The target is a bacterial carbamoyltransferase C-terminal domain-containing protein.

Target sequence: MAGLEYELADDIAERTAAQVAQGKIVGWMQGRMECGPRASGNRSLLADPRDPQSKARMNEKVKHREAFRPFAPSCLVERASEFFASGYPSAVMLLVFDVLAGKRSVVPAITHVDGTARVQTVSRDDNPLYWDMISHFEKLTGVPMVMNTSFNDNNEPIVCTPEDAVSCFLKTDSDAIALGSFWVDKTPGGAA

Starting minibinder: MDREEYLRKRAEELGQKKTITVDEFKAFAIGVLRVLDNEPGLTADELAFKAINILEAVLAKRQ

Co-folded model of the target and the binder:
């Protein structure tokens, strides 16, 4: 990779949602790293849960230091009961829910082989920017969630430096990153 | 010039797509993530101001 293309965006949440809905893999770096499952909404890679190839692309491109992890949905808390057997909030990814049988074909990328998912629910009060991004995705697609992954999803305490997070992002075959309000494209002009 | 006016002018200039090297991006992104780690509670404008300053410092080394 010879370089990247950057710009300051006034629409970072909407831009990110639109790019994910078009099948891009987008880094999302908006808050501090937190230990354990709580951190998955602040420093993550995002992909389209509707695209069955999102899981394969993410698996193929993630480096071993970050160890392969199951990909999980981040779902608007208000809409979670439409897709998952329990509607209870799960702000941390501690609980595994059945994906409702009629919805598994809608979100194949986050549905495990046994029909379950480790769900993060997202409330506007707790994470307004992440909630806003997912709301834009839902407006575009009808699906109130994004697929995400981070190396904090395994419930182990992790101290993750900014250097580690940036190195991890650059090693993936992701398309772009939403870094605060900056949009940075790893593949200027898009991959042909 | 006050901070809001400065940010508006810089946002207009930075709203155009520009290139950055991988090494420059690393320095920029690490700087922004350190701000996010160390300064919880920043408004979006405060974060943008700090990120712009970090980016400018990184790009100034092109001499």
């Amino acid at each position: 990779m010879a370089g990247l293309e950057y710009e300051l965006a006034d629409d970072i949440a909407e831009r990110t949602a639109a790019q994910v809905a078009q099948g891009k893999i987008v880094g999302w770096m908006q808050g501090r790293m937190e230990c354990g499952p709580r951190a998955s909404g602040n420093r993550s890679l995002l992909a389209d849960p509707r695209d069955p190839q999102s899981k394969a692309r993410m698996n193929e491109k993630v480096k071993h230091r970050e160890a392969f992890r199951p990909f999980a949905p981040s779902c608007l808390v208000e809409r979670a009961s439409e897709f998952f057997a329990s509607g209870y909030p799960s702000a941390v990814m501690l609980l595994v829910f059945d994906v409702l049988a009629g919805k598994r074909s809608v979100v194949p990328a986050i549905t495990h082989v046994d029909g379950t998912a480790r769900v993060q629910t997202v409330s506007r009060d707790d994470n307004p920017l992440y909630w806003d991004m997912i709301s834009h995705f839902e407006k575009l697609t009808g699906v109130p969630m994004v697929m995400n992954t981070s190396f904090n999803d395994n419930n182990e305490p992790i101290v993750c430096t900014p250097e580690d997070a940036v190195s991890c992002f650059l090693k993936t075959d992701s398309d772009a990153i939403a870094l605060g309000s900056f949009w940075v494209d790893k593949t200027p002009g898009g991959a042909a | 010039m006050d901070r809001e006016e400065y940010l508006r002018k810089r946002a207009e200039e930075l709203g155009q797509k520009k290139t950055i090297t991988v090494d420059e991006f690393k320095a920029f992104a690490i700087g922004v993530l350190r701000v996010l780690d160390n300064e919880p509670g920043l408004t979006a404008d405060e974060l943008a101001f700090k990120a712009i300053n970090i980016l400018e410092a990184v790009l100034a080394k092109r001499q």

All structures and binding outcomes here are computational estimates, and none has been measured.

## Positions 22, 33 and 47

What happens when the binder has tyrosine in place of Val22, alanine in place of Leu33 and tryptophan in place of Leu47?

Prediction: The modelled interaction gets weaker. Leu33 nestles among the target's Met29, Arg43, Pro162 and Leu179, while alanine keeps only Pro162 and a backbone hydrogen bond to Arg43. That loss may outweigh the new aromatic rings' added contacts, though the replacements are not separated.

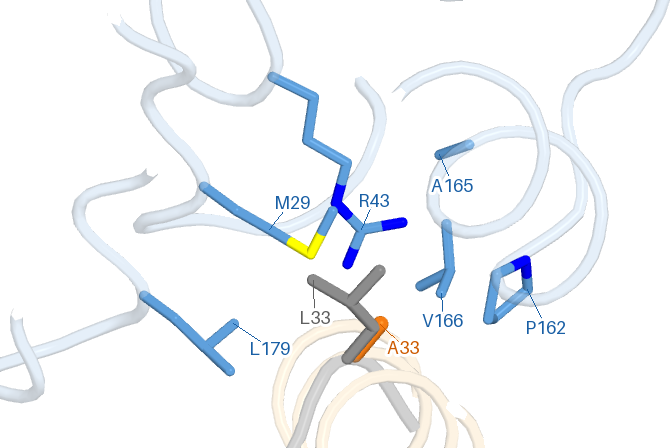
Alanine in place of Leu33 near the target's Met29, Arg43, Pro162 and Leu179, with the old side chain gray, the new orange and target residues blue. Dashes in these pictures mark polar contacts in a single prediction; the text goes by what most predictions agree on, which may be fewer bonds.

## Position 20

How does methionine in place of Ile20, on the binder's strand, fare?

Prediction: Affinity is expected to rise, making this the best design so far. Both residues form a backbone hydrogen bond with the target's Leu4 and lean on its Tyr6. Methionine actually gives up side-chain contact with Leu4, so the contacts don't explain the gain.

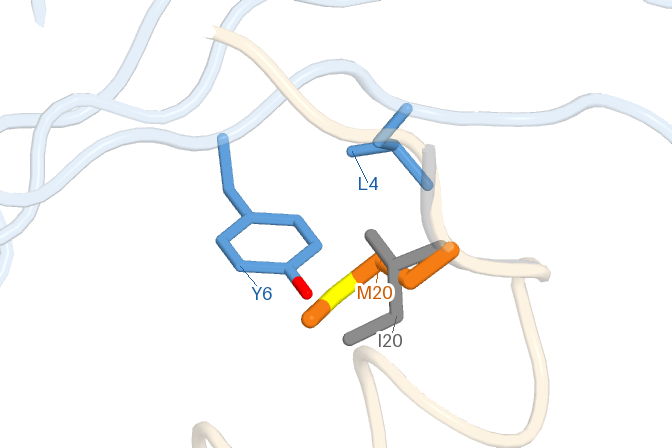
Methionine in place of Ile20, beside the target's Leu4 and Tyr6.

## Positions 23, 28 and 36

What about serine in place of Asp23, tyrosine in place of Phe28 and glutamate in place of Leu36, all in the binder's second helix?

Prediction: This variant is expected to be a much weaker binder. Position 23 stays off the target, and Tyr28 keeps phenylalanine's partners, the target's Leu179 and Phe182. Glu36 hydrogen-bonds to the target's Gly31 backbone but loses Gln30. Polar groups may be costly at these formerly hydrophobic positions.

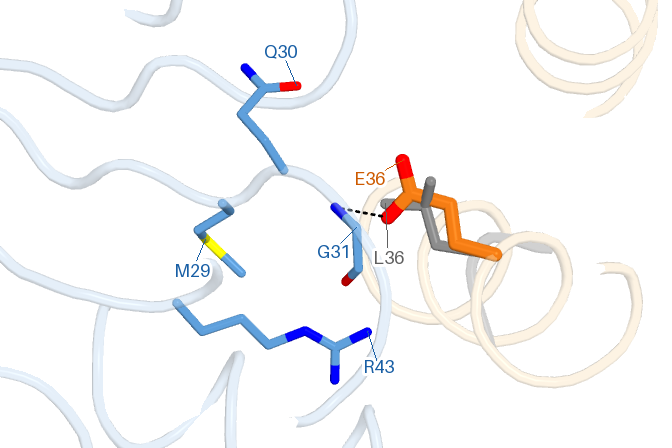
Glutamate in place of Leu36, near the target's Gln30, Gly31 and Arg43.

## Positions 36, 55 and 59

How does the binder do with proline in place of Leu36, histidine in place of Leu55 and asparagine in place of Leu59?

Prediction: The modelled interaction weakens sharply. Pro36 leaves the target's Gln30 and Gly31, and proline tends to disrupt helices. His55 gains a hydrogen bond to the target's Tyr6 but loses Phe182, while Asn59 drops a faint Tyr6 contact. Any of these could contribute.

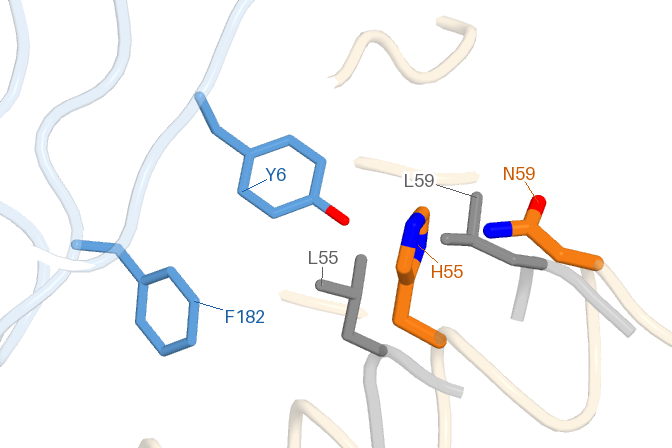
Histidine in place of Leu55 and asparagine in place of Leu59, with the target's Tyr6 and Phe182.

## Positions 16, 17 and 26

What follows from glutamate in place of the binder's Gln16, arginine in place of Lys17 and asparagine in place of Lys26?

Prediction: Expected affinity is about the same, so none is kept. Arg17 forms salt bridges with the target's Glu5, Glu7 and Asp185, but approaches its like-charged Arg15. Asn26 largely releases the target's Val166 and Leu170, and position 16 remains marginal. Gains and losses may cancel.

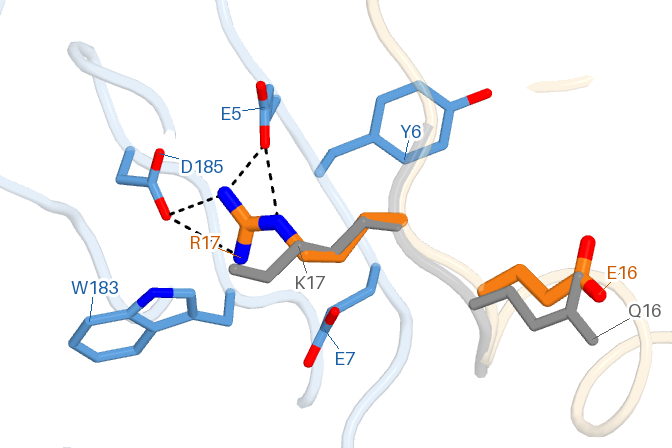
Arginine in place of Lys17 and glutamate in place of Gln16, near the target's Glu5, Glu7 and Asp185.

## Position 36

What does lysine in place of the binder's Leu36 do alone?

Prediction: The effect on modelled binding is strongly negative. Lysine still meets the target's Gln30 and Gly31, but the binder's Leu33 loses contact with Met29 and its hydrogen bond to Arg43. That bond also vanishes in the glutamate variant, suggesting that charge here unsettles the neighboring hydrophobic fit.

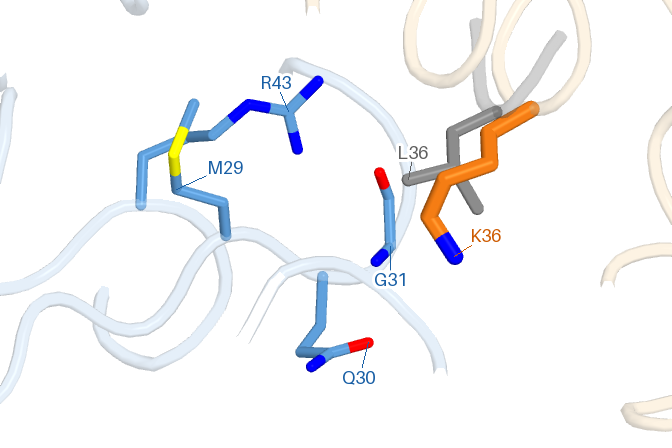
Lysine in place of Leu36, near the target's Met29, Gln30, Gly31 and Arg43.

## Position 26

Does arginine in place of the binder's Lys26 matter?

Prediction: The modelled interaction holds steady, and lysine stays. Arginine retains the target's Val166 and trades Leu170 for a hydrogen bond to Ser167, apparently an even exchange.

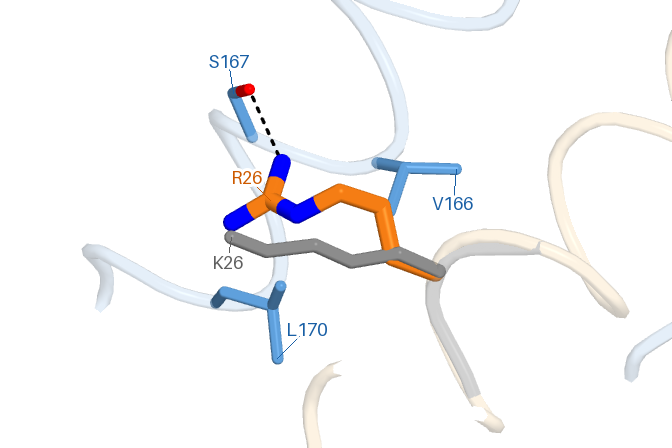
Arginine in place of Lys26, with the target's Val166, Ser167 and Leu170.

## Positions 11, 13 and 14

What about methionine in place of Ala11, histidine in place of Glu13 and methionine in place of Leu14, around the end of the binder's first helix?

Prediction: Together they are expected to enhance affinity, giving a new best design so far. Met11 makes no lasting contact, but His13 reaches the target's Leu8, which glutamate did not. Met14 exchanges the target's Tyr6 and Phe182 for Leu8, Ala9 and Asp10, and the backbone hydrogen bond with Leu8 passes to the binder's Gly15. Better coverage of Leu8 may help, though no single replacement can be credited.

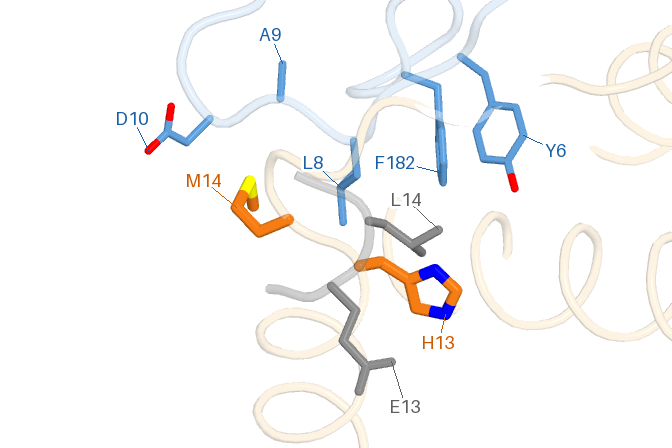
Methionine in place of Leu14 and histidine in place of Glu13, near the target's Leu8, Ala9 and Asp10.

## Positions 29, 30 and 52

How does the binder respond to glycine in place of Ala29, alanine in place of Ile30 and glutamine in place of Ile52?

Prediction: Affinity is expected to fall. The smaller residues at 29 and 30 mostly give up the target's Val166, and Gln52 only grazes its Leu8 and Phe182. Thinner hydrophobic coverage is a plausible cause.

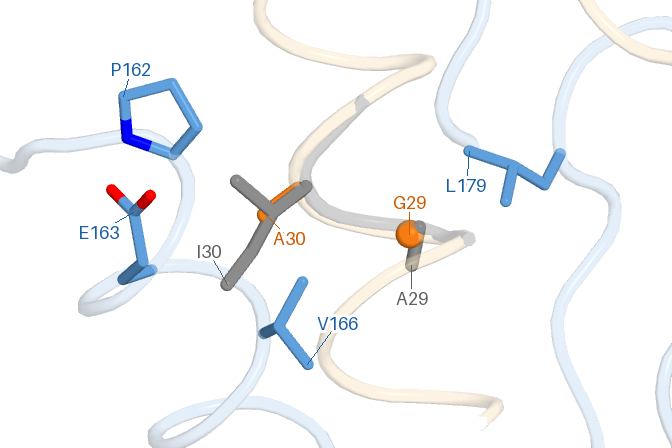
Alanine in place of Ile30 and glycine in place of Ala29, near the target's Pro162, Glu163 and Val166.

## Position 16

What does lysine in place of Gln16 do in the binder's loop?

Prediction: The modelled interaction gets weaker. Either side chain merely brushes the target's Tyr6 and Glu7, so the effect may be indirect: the binder's His13 loses Leu8, and its Met14 leaves Ala9 and Asp10.

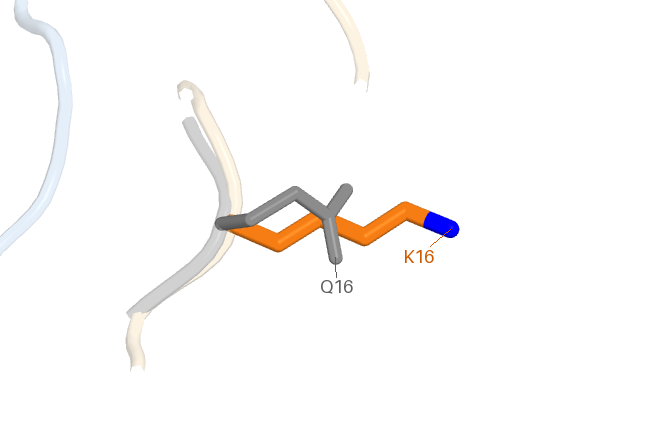
Lysine in place of Gln16, with no target residue close enough to draw.

## Position 16 again

And arginine in place of the binder's Gln16?

Prediction: This too is expected to reduce affinity. Arginine forms no salt bridge with the target's Glu7, and the binder's His13 and Met14 lose the same contacts as with lysine.

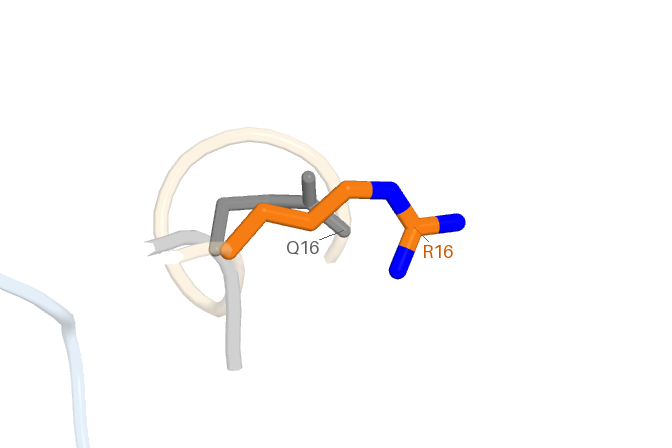
Arginine in place of Gln16, with no target residue close enough to draw.

## Position 59

What changes with alanine in place of Leu59, in the binder's third helix?

Prediction: Expected affinity hardly moves, and leucine is retained. It only skims the target's Tyr6, so there is probably little to lose.

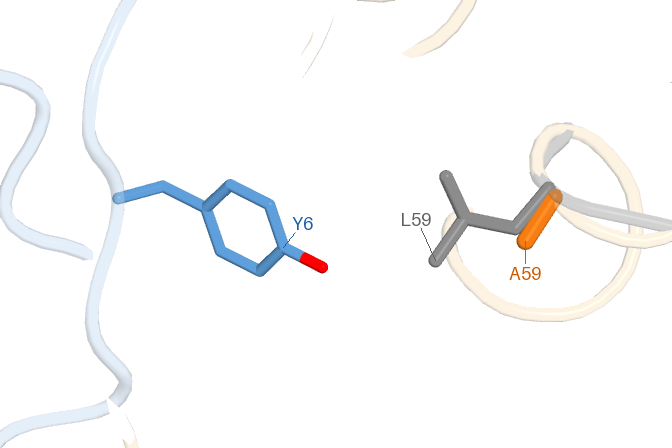
Alanine in place of Leu59, near the target's Tyr6.

## Position 20 again

How does isoleucine in place of the binder's Met20 fare now?

Prediction: The reversal is expected to give a weaker binder. Isoleucine regains side-chain contact with the target's Leu4, but the binder's His13 and Met14 shift as in the last two position 16 variants. Methionine thus leads in both backgrounds, for reasons its own contacts don't reveal.

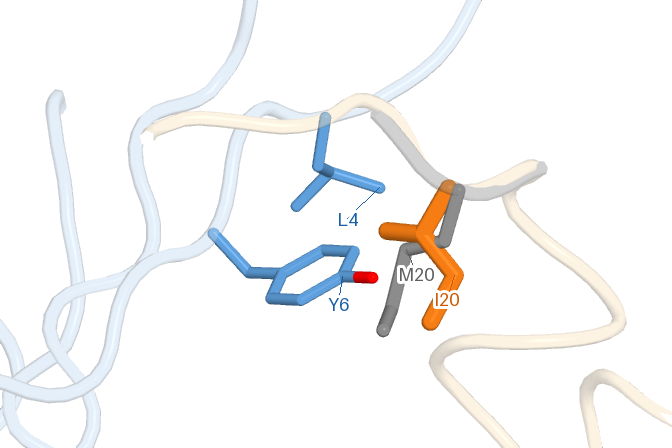
Isoleucine in place of Met20, beside the target's Leu4 and Tyr6.

## Positions 29, 33 and 51

What happens with valine in place of the binder's Ala29, tyrosine in place of Leu33 and methionine in place of Ala51?

Prediction: The modelled interaction gets far weaker, and the binder shifts on the target. Tyr33 hydrogen-bonds to the target's Met29 and Gly180 backbones but loses Arg43 and Leu179. Val29 leaves the target's Val166, and Met51 swaps Phe182 for Leu8. Three larger side chains may overfill a snug interface.

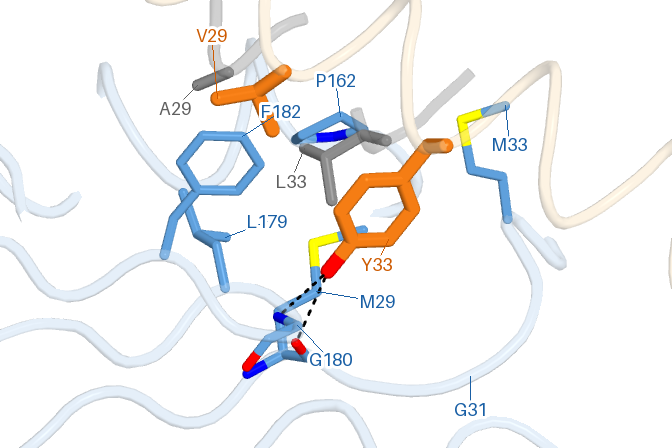
Tyrosine in place of Leu33 and valine in place of Ala29, near the target's Met29, Pro162, Leu179 and Gly180.

## Position 34

What about asparagine in place of the binder's Arg34?

Prediction: Expected affinity is essentially unchanged, and arginine stays. The salt bridge to the target's Glu163 disappears and contact with Pro162 fades, suggesting that neither contributes much.

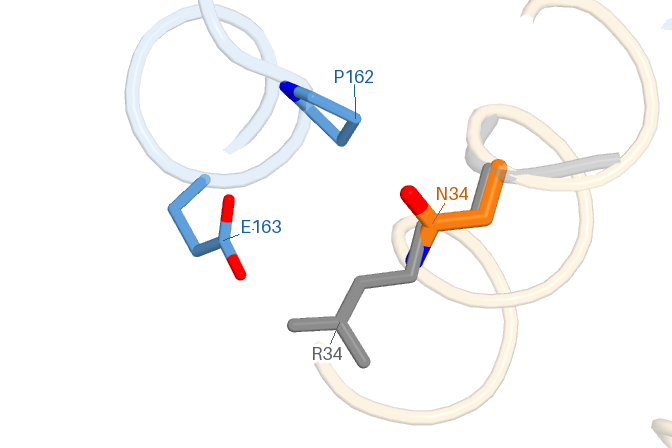
Asparagine in place of Arg34, with the target's Pro162 and Glu163.

## What this target wants

The best design overall carries Met11, His13, Met14 and Met20. Its modelled interface is confident, and it is expected to bind much more strongly than the starting design.

Final sequence: MDREEYLRKRMEHMGQKKTMTVDEFKAFAIGVLRVLDNEPGLTADELAFKAINILEAVLAKRQ

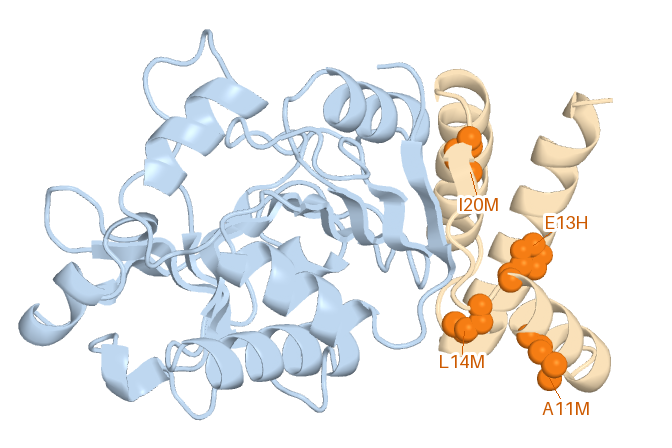
The final complex, with the target pale blue, the binder pale orange and side chains that differ from the start as orange spheres.

The predictions favor a binder that pairs its backbone with the target's Leu4, Tyr6 and Leu8, with methionine at binder position 20 and, as a group, Met11, His13 and Met14.

They also favor a close hydrophobic fit. The binder's Phe25, Phe28, Ala29, Ile30, Val32 and Leu33 cover the patch around the target's Pro162, Val166, Leu170 and Leu179, while its Ala51, Ile52 and Leu55 meet Phe182. The binder's Asp37 pairs with the target's Arg43, though this is never tested.

The clearest preference is for leucine over lysine at binder position 36. Positive charge at 16 is also disfavored, as are the combinations that shrink, enlarge or add polarity to the hydrophobic face. Positions 26, 34 and 59 tolerate the changes tried, and extra hydrogen bonds or salt bridges are no guarantee of a predicted gain.